# Mutational analysis of a minibinder against a pyrroline-5-carboxylate reductase domain protein

An arginine projected from a β-strand of the target, lending a positive charge to a site otherwise rich in methionine, leucine, valine and tyrosine. The target was a pyrroline-5-carboxylate reductase catalytic N-terminal domain-containing protein from Xanthomonadaceae, and the binder was a 72-residue miniprotein built of strands. All structures and effects on binding described here were predicted by computation, not measured in a laboratory.

Target sequence: MTLPSSPAPSAAITAFVGGGNMARSLIAGLIRQGVPAASIRVAEPVAELRDALSRDFGVHAVEQARSAVDGAAIWVLAVKPQVLPAVCAQLADLAQAQQPLLLSIAAGITAPQLERWSGGELAVVRAMPNTPALLGAGVTGLYANPRVSDVQRAQQPACWRAPVSPSGSTTRRRWMR

Starting binder: MRLLQINRMVDENVDFEWRFYETEDGGIEVEATVRARAPVPVTVVFAALDKIVYIKVPKNGTKVYRQYIPKR

Modelled complex:
Amino acid sequence: MTLPSSPAPSAAITAFVGGGNMARSLIAGLIRQGVPAASIRVAEPVAELRDALSRDFGVHAVEQARSAVDGAAIWVLAVKPQVLPAVCAQLADLAQAQQPLLLSIAAGITAPQLERWSGGELAVVRAMPNTPALLGAGVTGLYANPRVSDVQRAQQPACWRAPVSPSGSTTRRRWMR
Amino acid sequence: MRLLQINRMVDENVDFEWRFYETEDGGIEVEATVRARAPVPVTVVFAALDKIVYIKVPKNGTKVYRQYIPKR
């Protein structure tokens, strides 16, 4: 594929519900992996945070969750667990009509709970970011429920779907030194 | 090695636990233990190493994956 006159196929839209520090970290990672900023939307009620997101990353920052997620293939739920039931209920009709991949970083909220609050069966990925004090950088574990299709898995950012070595951890040793 | 932290995620088909150890040279050893009730892959992203690992666990099985992260 040649660059300027042959654009890549349309990128799937990724919408973030919540624009706090964790969302910013994930967005930075997506940008670093080459995800176009135009394919990223963020819902954040605080105007100063929206302005910073647009300025720092070039993403489309909006106030309302529904405006961000409408038509997005991936919905990243980056709000506190306490508000997830209400957020999911408010978006449930859209989730059932559009069947997005839900990606949640909320501790303690299971994939079946997210499906129930969102009106029925949906593809869900659970992510648990970890940042031990000594590392300065995160380690993230991801679980996909059985409803995540191969197509949806392929739509995830490259940092979440790169191939695994079949023999375990035989690569990258020199990177660790 | 000195245990620094344990985190755990339990869901419908998976129970996975993270243990973080400080090594004697000041780095971090990460030990991921994944138990699965169904054969689903678990993905691990090591941002500081720019590394992504899929861990495949057979039904009702357990897999342990270890990764060293140097101090920096």

In the starting model, binder Thr43, Val45 and Ala47 formed backbone hydrogen bonds with target Leu142, Thr140 and Gly138. The binder's first two strands covered the neighboring surface, from target Arg126 and Tyr143 across Met128 to Leu134. Each variant was made from, and compared with, the running best.

## Phe16→Leu + Ala48→Pro

Phe16→Leu + Ala48→Pro was predicted to bind more tightly and became the running best. On the binder's second strand, Phe16 had rested on target Gly141, whereas leucine only grazed target Met128. In a binder loop, proline settled against target Ala137, which alanine had scarcely reached. A smaller side chain at 16 or a stiffer loop may have helped, but their contributions could not be separated.

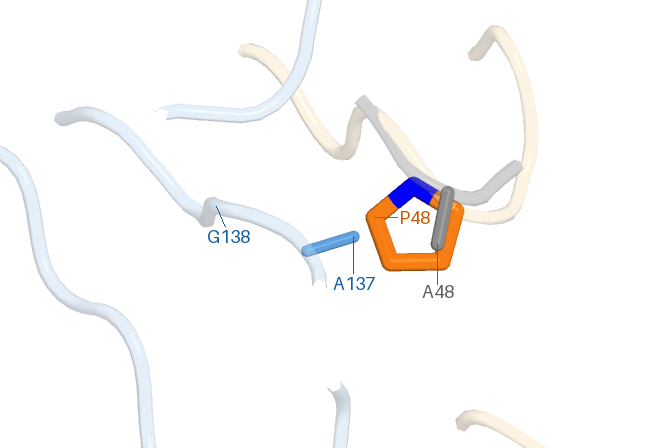
Ala48→Pro beside target Ala137 and Gly138, with the old binder laid onto the new pose, the old side chain gray, the new one orange and target residues blue. The close-ups each come from a single predicted structure, whose polar contacts are dashed; the text counts only contacts that most of the models share.

## Asp11→Gln + Val44→Thr

Asp11→Gln + Val44→Thr was strongly disfavored by the calculation and was discarded. Binder Asp11, on the first strand, had formed a salt bridge with target Arg126, hydrogen-bonded to the Ala111 backbone and lain against Thr110 and Tyr143. Binder Val44 had been marginal to the interface. The variant could not be placed reliably on the target. Neutral glutamine cannot form a salt bridge, a plausible cause, although threonine may have contributed.

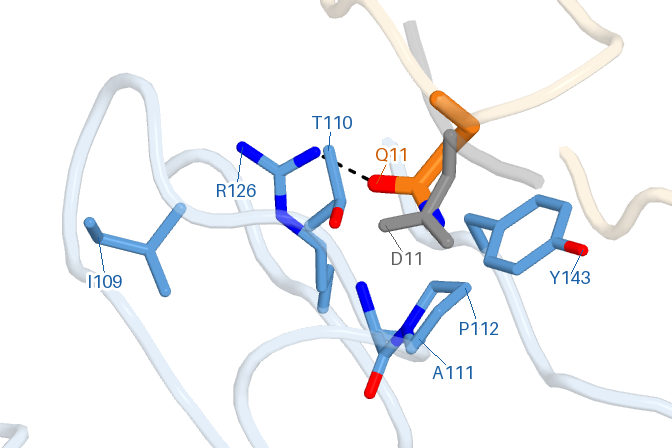
Asp11→Gln among target Thr110, Ala111, Arg126 and Tyr143.

## Val42→Met + Ile52→Val

Val42→Met + Ile52→Val left predicted affinity essentially unchanged and was not retained. Methionine on the binder's fourth strand reached target Gly141, Leu142 and Tyr143, where valine had only brushed Leu142. On the fifth strand, Val52 kept isoleucine's contacts with target Pro157 and Arg161. The added packing brought no net gain.

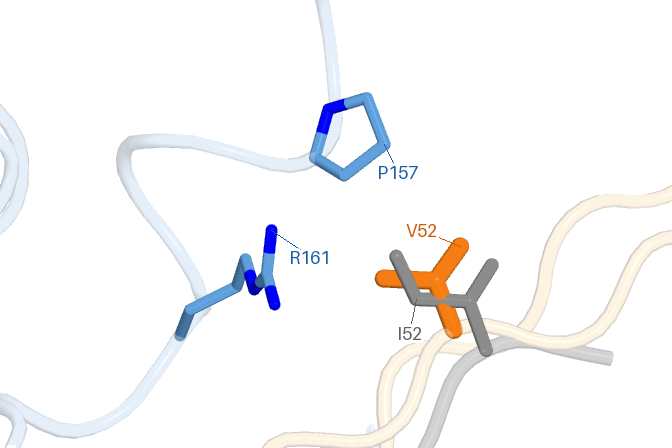
Ile52→Val against target Pro157 and Arg161.

## Ile69→Met

Ile69→Met was neutral in the calculation, so isoleucine stayed. This residue on the binder's sixth strand kept its contact with target Leu135 and extended to Val139, while binder Ile52 lost touch with target Arg161. Either hydrophobic side chain appeared to suit this patch.

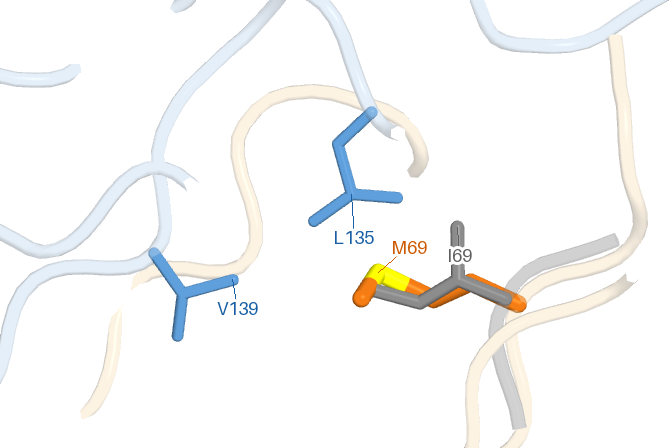
Ile69→Met near target Leu135 and Val139.

## Trp18→Met

Trp18→Met was expected to enhance affinity and was carried forward in the running best. On the binder's second strand, tryptophan had covered target Met128 and Gly141. Methionine kept the Met128 contact, and neighboring binder Leu16 now lay against Gly141. A slimmer, flexible side chain may have let the strand fit this surface better than the rigid indole had.

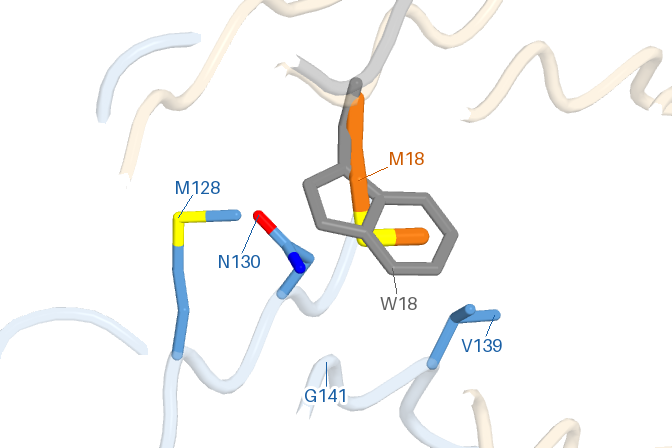
Trp18→Met with target Met128, Asn130, Val139 and Gly141.

## Arg2→Lys

Arg2→Lys made no appreciable difference to predicted binding and was set aside. Neither side chain at the start of the binder's first strand engaged the target consistently, and the positive charge was conserved.

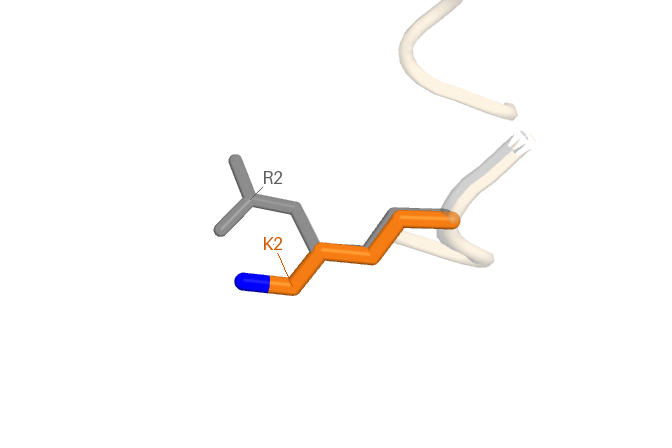
Arg2→Lys, with the old binder laid onto the new pose and no target residue close enough to be drawn.

## Gln5→Leu + Asn7→Lys

The predicted effect of Gln5→Leu + Asn7→Lys was negligible, and the running best stood. On the binder's first strand, position 5 remained only loosely associated with target Asn130. Lys7 lay against target Met128 and Asn130 as asparagine had, but without the hydrogen bond to Asn130, which therefore seemed dispensable.

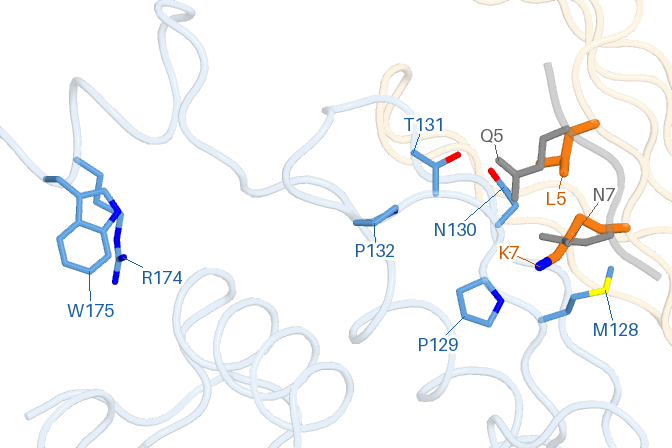
Gln5→Leu + Asn7→Lys near target Met128, Asn130 and Pro132.

## Asp11→Arg + Ala47→Gln

Asp11→Arg + Ala47→Gln was predicted to diminish binding severely and was rejected. No reliable binding mode emerged. Arginine replaced the binder carboxylate that had paired with target Arg126, so charge repulsion was a reasonable explanation. Glutamine may also have disturbed the binder loop where Ala47 had bonded to the backbone of target Gly138.

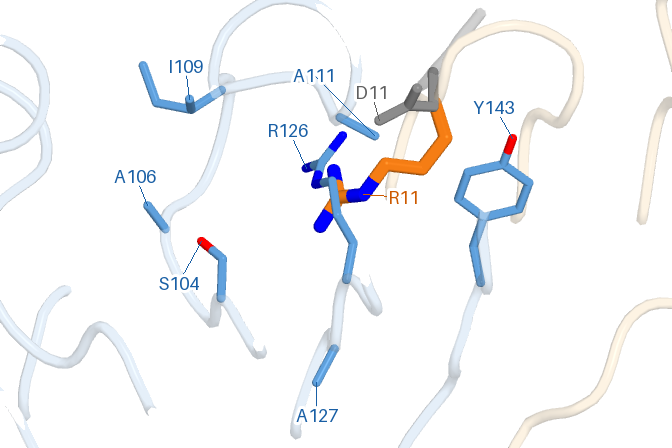
Asp11→Arg near target Ala111, Arg126 and Tyr143, with the variant laid onto the earlier design's pose.

## Asp11→Glu + Val44→Thr

Asp11→Glu + Val44→Thr was predicted to bind far more weakly and was dropped. Glutamate preserved both the salt bridge to target Arg126 and the hydrogen bond to Ala111, while binder Thr44 only skimmed target Leu142. However, the binder shifted, and its Asn7 and Phe20 lost contact with target Asn130. The extra methylene may have forced this displacement, implying that length mattered as well as charge. Val44→Thr was never tested alone and could equally have been involved.

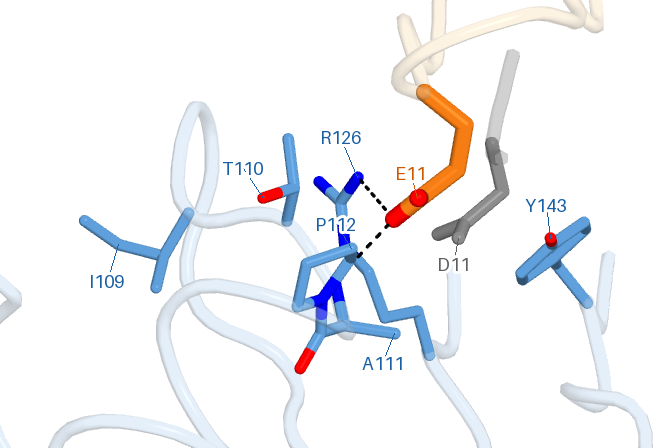
Asp11→Glu among target Thr110, Ala111, Arg126 and Tyr143.

## Asn7→Ala + Pro48→Gly

Asn7→Ala + Pro48→Gly was neither favored nor disfavored by the calculation and was not kept. Binder Ala7 touched target Met128 but not Asn130, whose hydrogen bond passed to binder Gln5. Glycine loosened the loop's contact with target Ala137, and the salt bridge between binder Asp50 and target Arg161 disappeared. These interactions appeared replaceable or minor.

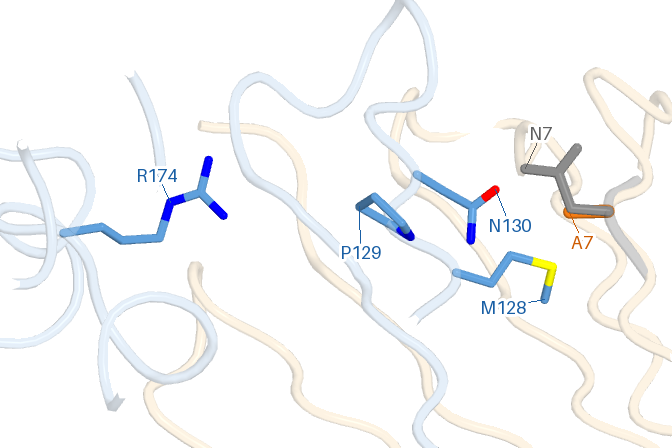
Asn7→Ala beside target Met128 and Asn130.

## Leu4→Phe + Ile28→Lys

Leu4→Phe + Ile28→Lys was expected to leave affinity about the same, and the running best was unaltered. Binder Leu4 had touched target Leu134, and Ile28, on the third strand, had touched Leu134 and Leu135. Neither replacement held a lasting contact, and binder Asn7 also parted from target Asn130. New packing elsewhere, including binder Met18 on target Val139, may have compensated, or this leucine patch may have contributed little.

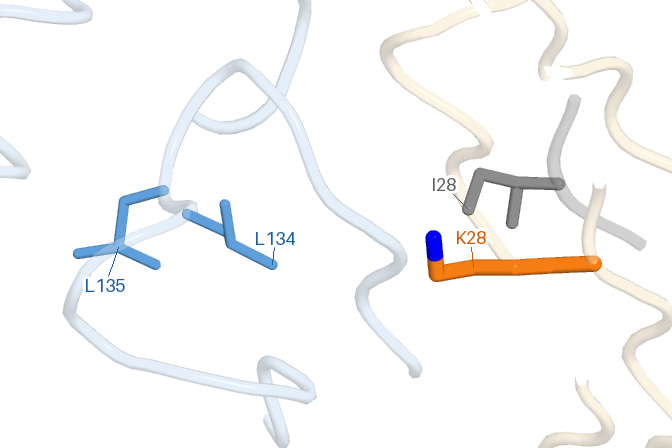
Ile28→Lys near target Leu134 and Leu135.

## Asp11→Trp + Phe20→Glu

The predicted effect of Asp11→Trp + Phe20→Glu was strongly negative, and both mutations were abandoned. Tryptophan lay across target Arg126, Gly141, Leu142 and Tyr143 without aspartate's polar bonds. The binder shifted, and its Glu12 took over the bonds to Arg126 and Ala111. On the second strand, binder Phe20 had covered target Asn130, Pro132 and Val139, whereas glutamate only hydrogen-bonded to Asn130. Either the shift or the charge beside a largely nonpolar patch could have accounted for the loss.

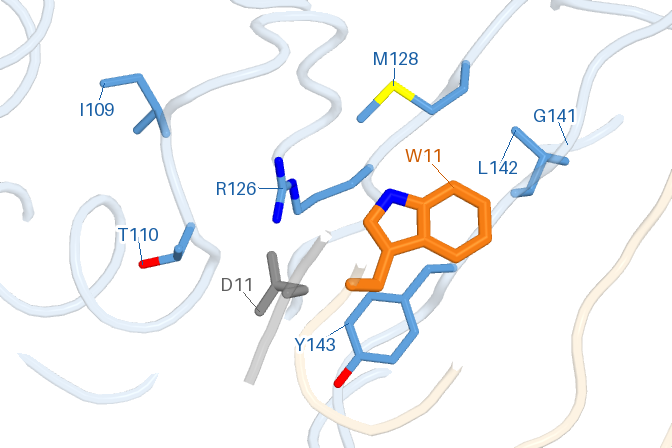
Asp11→Trp against target Arg126, Gly141, Leu142 and Tyr143.

## Arg8→Phe + Phe20→Ala

Arg8→Phe + Phe20→Ala was expected to reduce affinity and was not adopted. Binder position 8 hardly reached target Met128 with either side chain. Alanine at 20 gave up the ring's packing on target Asn130, Pro132 and Val139, and binder Asn7 lost Asn130 as well. Because the Asn7 contacts had been lost harmlessly before, the missing ring was the likelier cause, although it was not isolated.

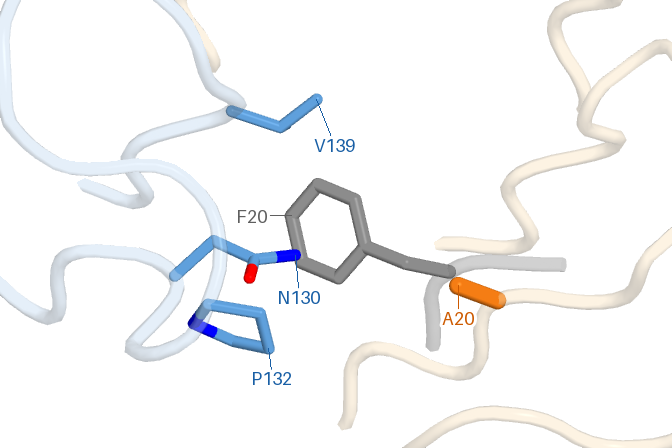
Phe20→Ala near target Asn130, Pro132 and Val139.

## Ile6→Leu

Ile6→Leu was predicted to bind about as tightly as the running best and did not replace it. Neither isomer at this position on the binder's first strand made a persistent contact with the target.

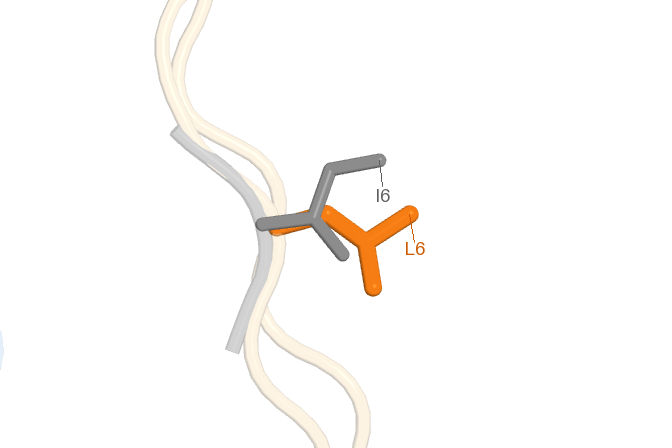
Ile6→Leu, with no target residue close enough to be drawn.

## Gln5→Leu + Pro48→Gly

Gln5→Leu + Pro48→Gly had no clear predicted effect and was not carried forward. Binder Leu5 settled on target Asn130 as Asn7 ceased to pack there, and Gly48 again made only glancing contact with target Ala137 and Gly138. This repeated tolerance of glycine suggested that proline was not essential.

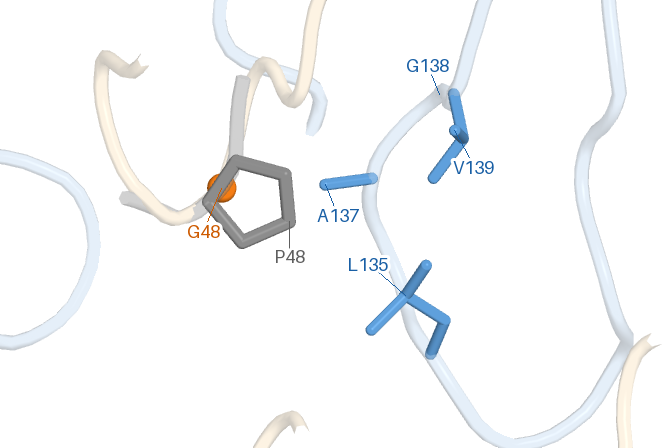
Pro48→Gly beside target Ala137 and Gly138.

## The resulting design and the requirements of the site

The best design overall carried Phe16→Leu + Trp18→Met + Ala48→Pro. It was predicted to bind more tightly than the starting binder, and its interface was modelled with confidence.

Final binder: MRLLQINRMVDENVDLEMRFYETEDGGIEVEATVRARAPVPVTVVFAPLDKIVYIKVPKNGTKVYRQYIPKR

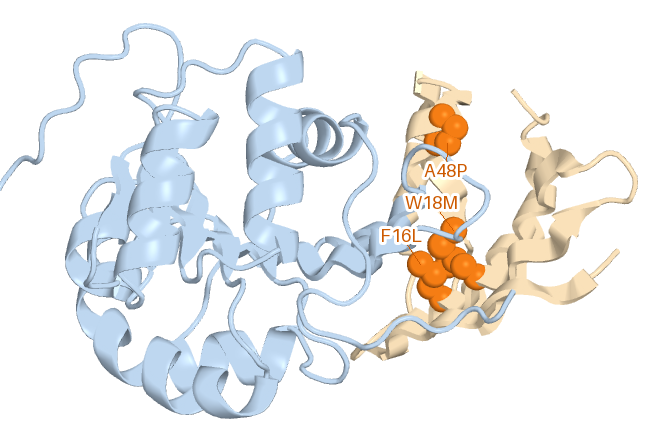
The whole final complex, with the target pale blue, the binder pale orange and side chains that differ from the start shown as orange spheres.

The predictions favored a short, acidic side chain at binder position 11, paired with target Arg126 and the Ala111 backbone. Every variant lacking Asp11 fared far worse, although each carried a second mutation. Backbone pairing of binder residues 43, 45 and 47 with target Leu142, Thr140 and Gly138 persisted from start to finish.

Over target Met128 and Gly141, the calculations preferred medium-sized hydrophobic residues: methionine at binder position 18 and, less certainly, leucine at 16. At 20 they favored keeping phenylalanine against target Pro132 and Val139. Binder positions 2, 4 to 7, 28, 42, 48, 52 and 69 tolerated the substitutions tried.

The changes to avoid, by these predictions, were lengthening, neutralizing or reversing the charge of Asp11, restoring tryptophan at 18, and making position 20 small or acidic. Val44→Thr, Ala47→Gln and Arg8→Phe appeared only in disfavored pairs and remained unresolved.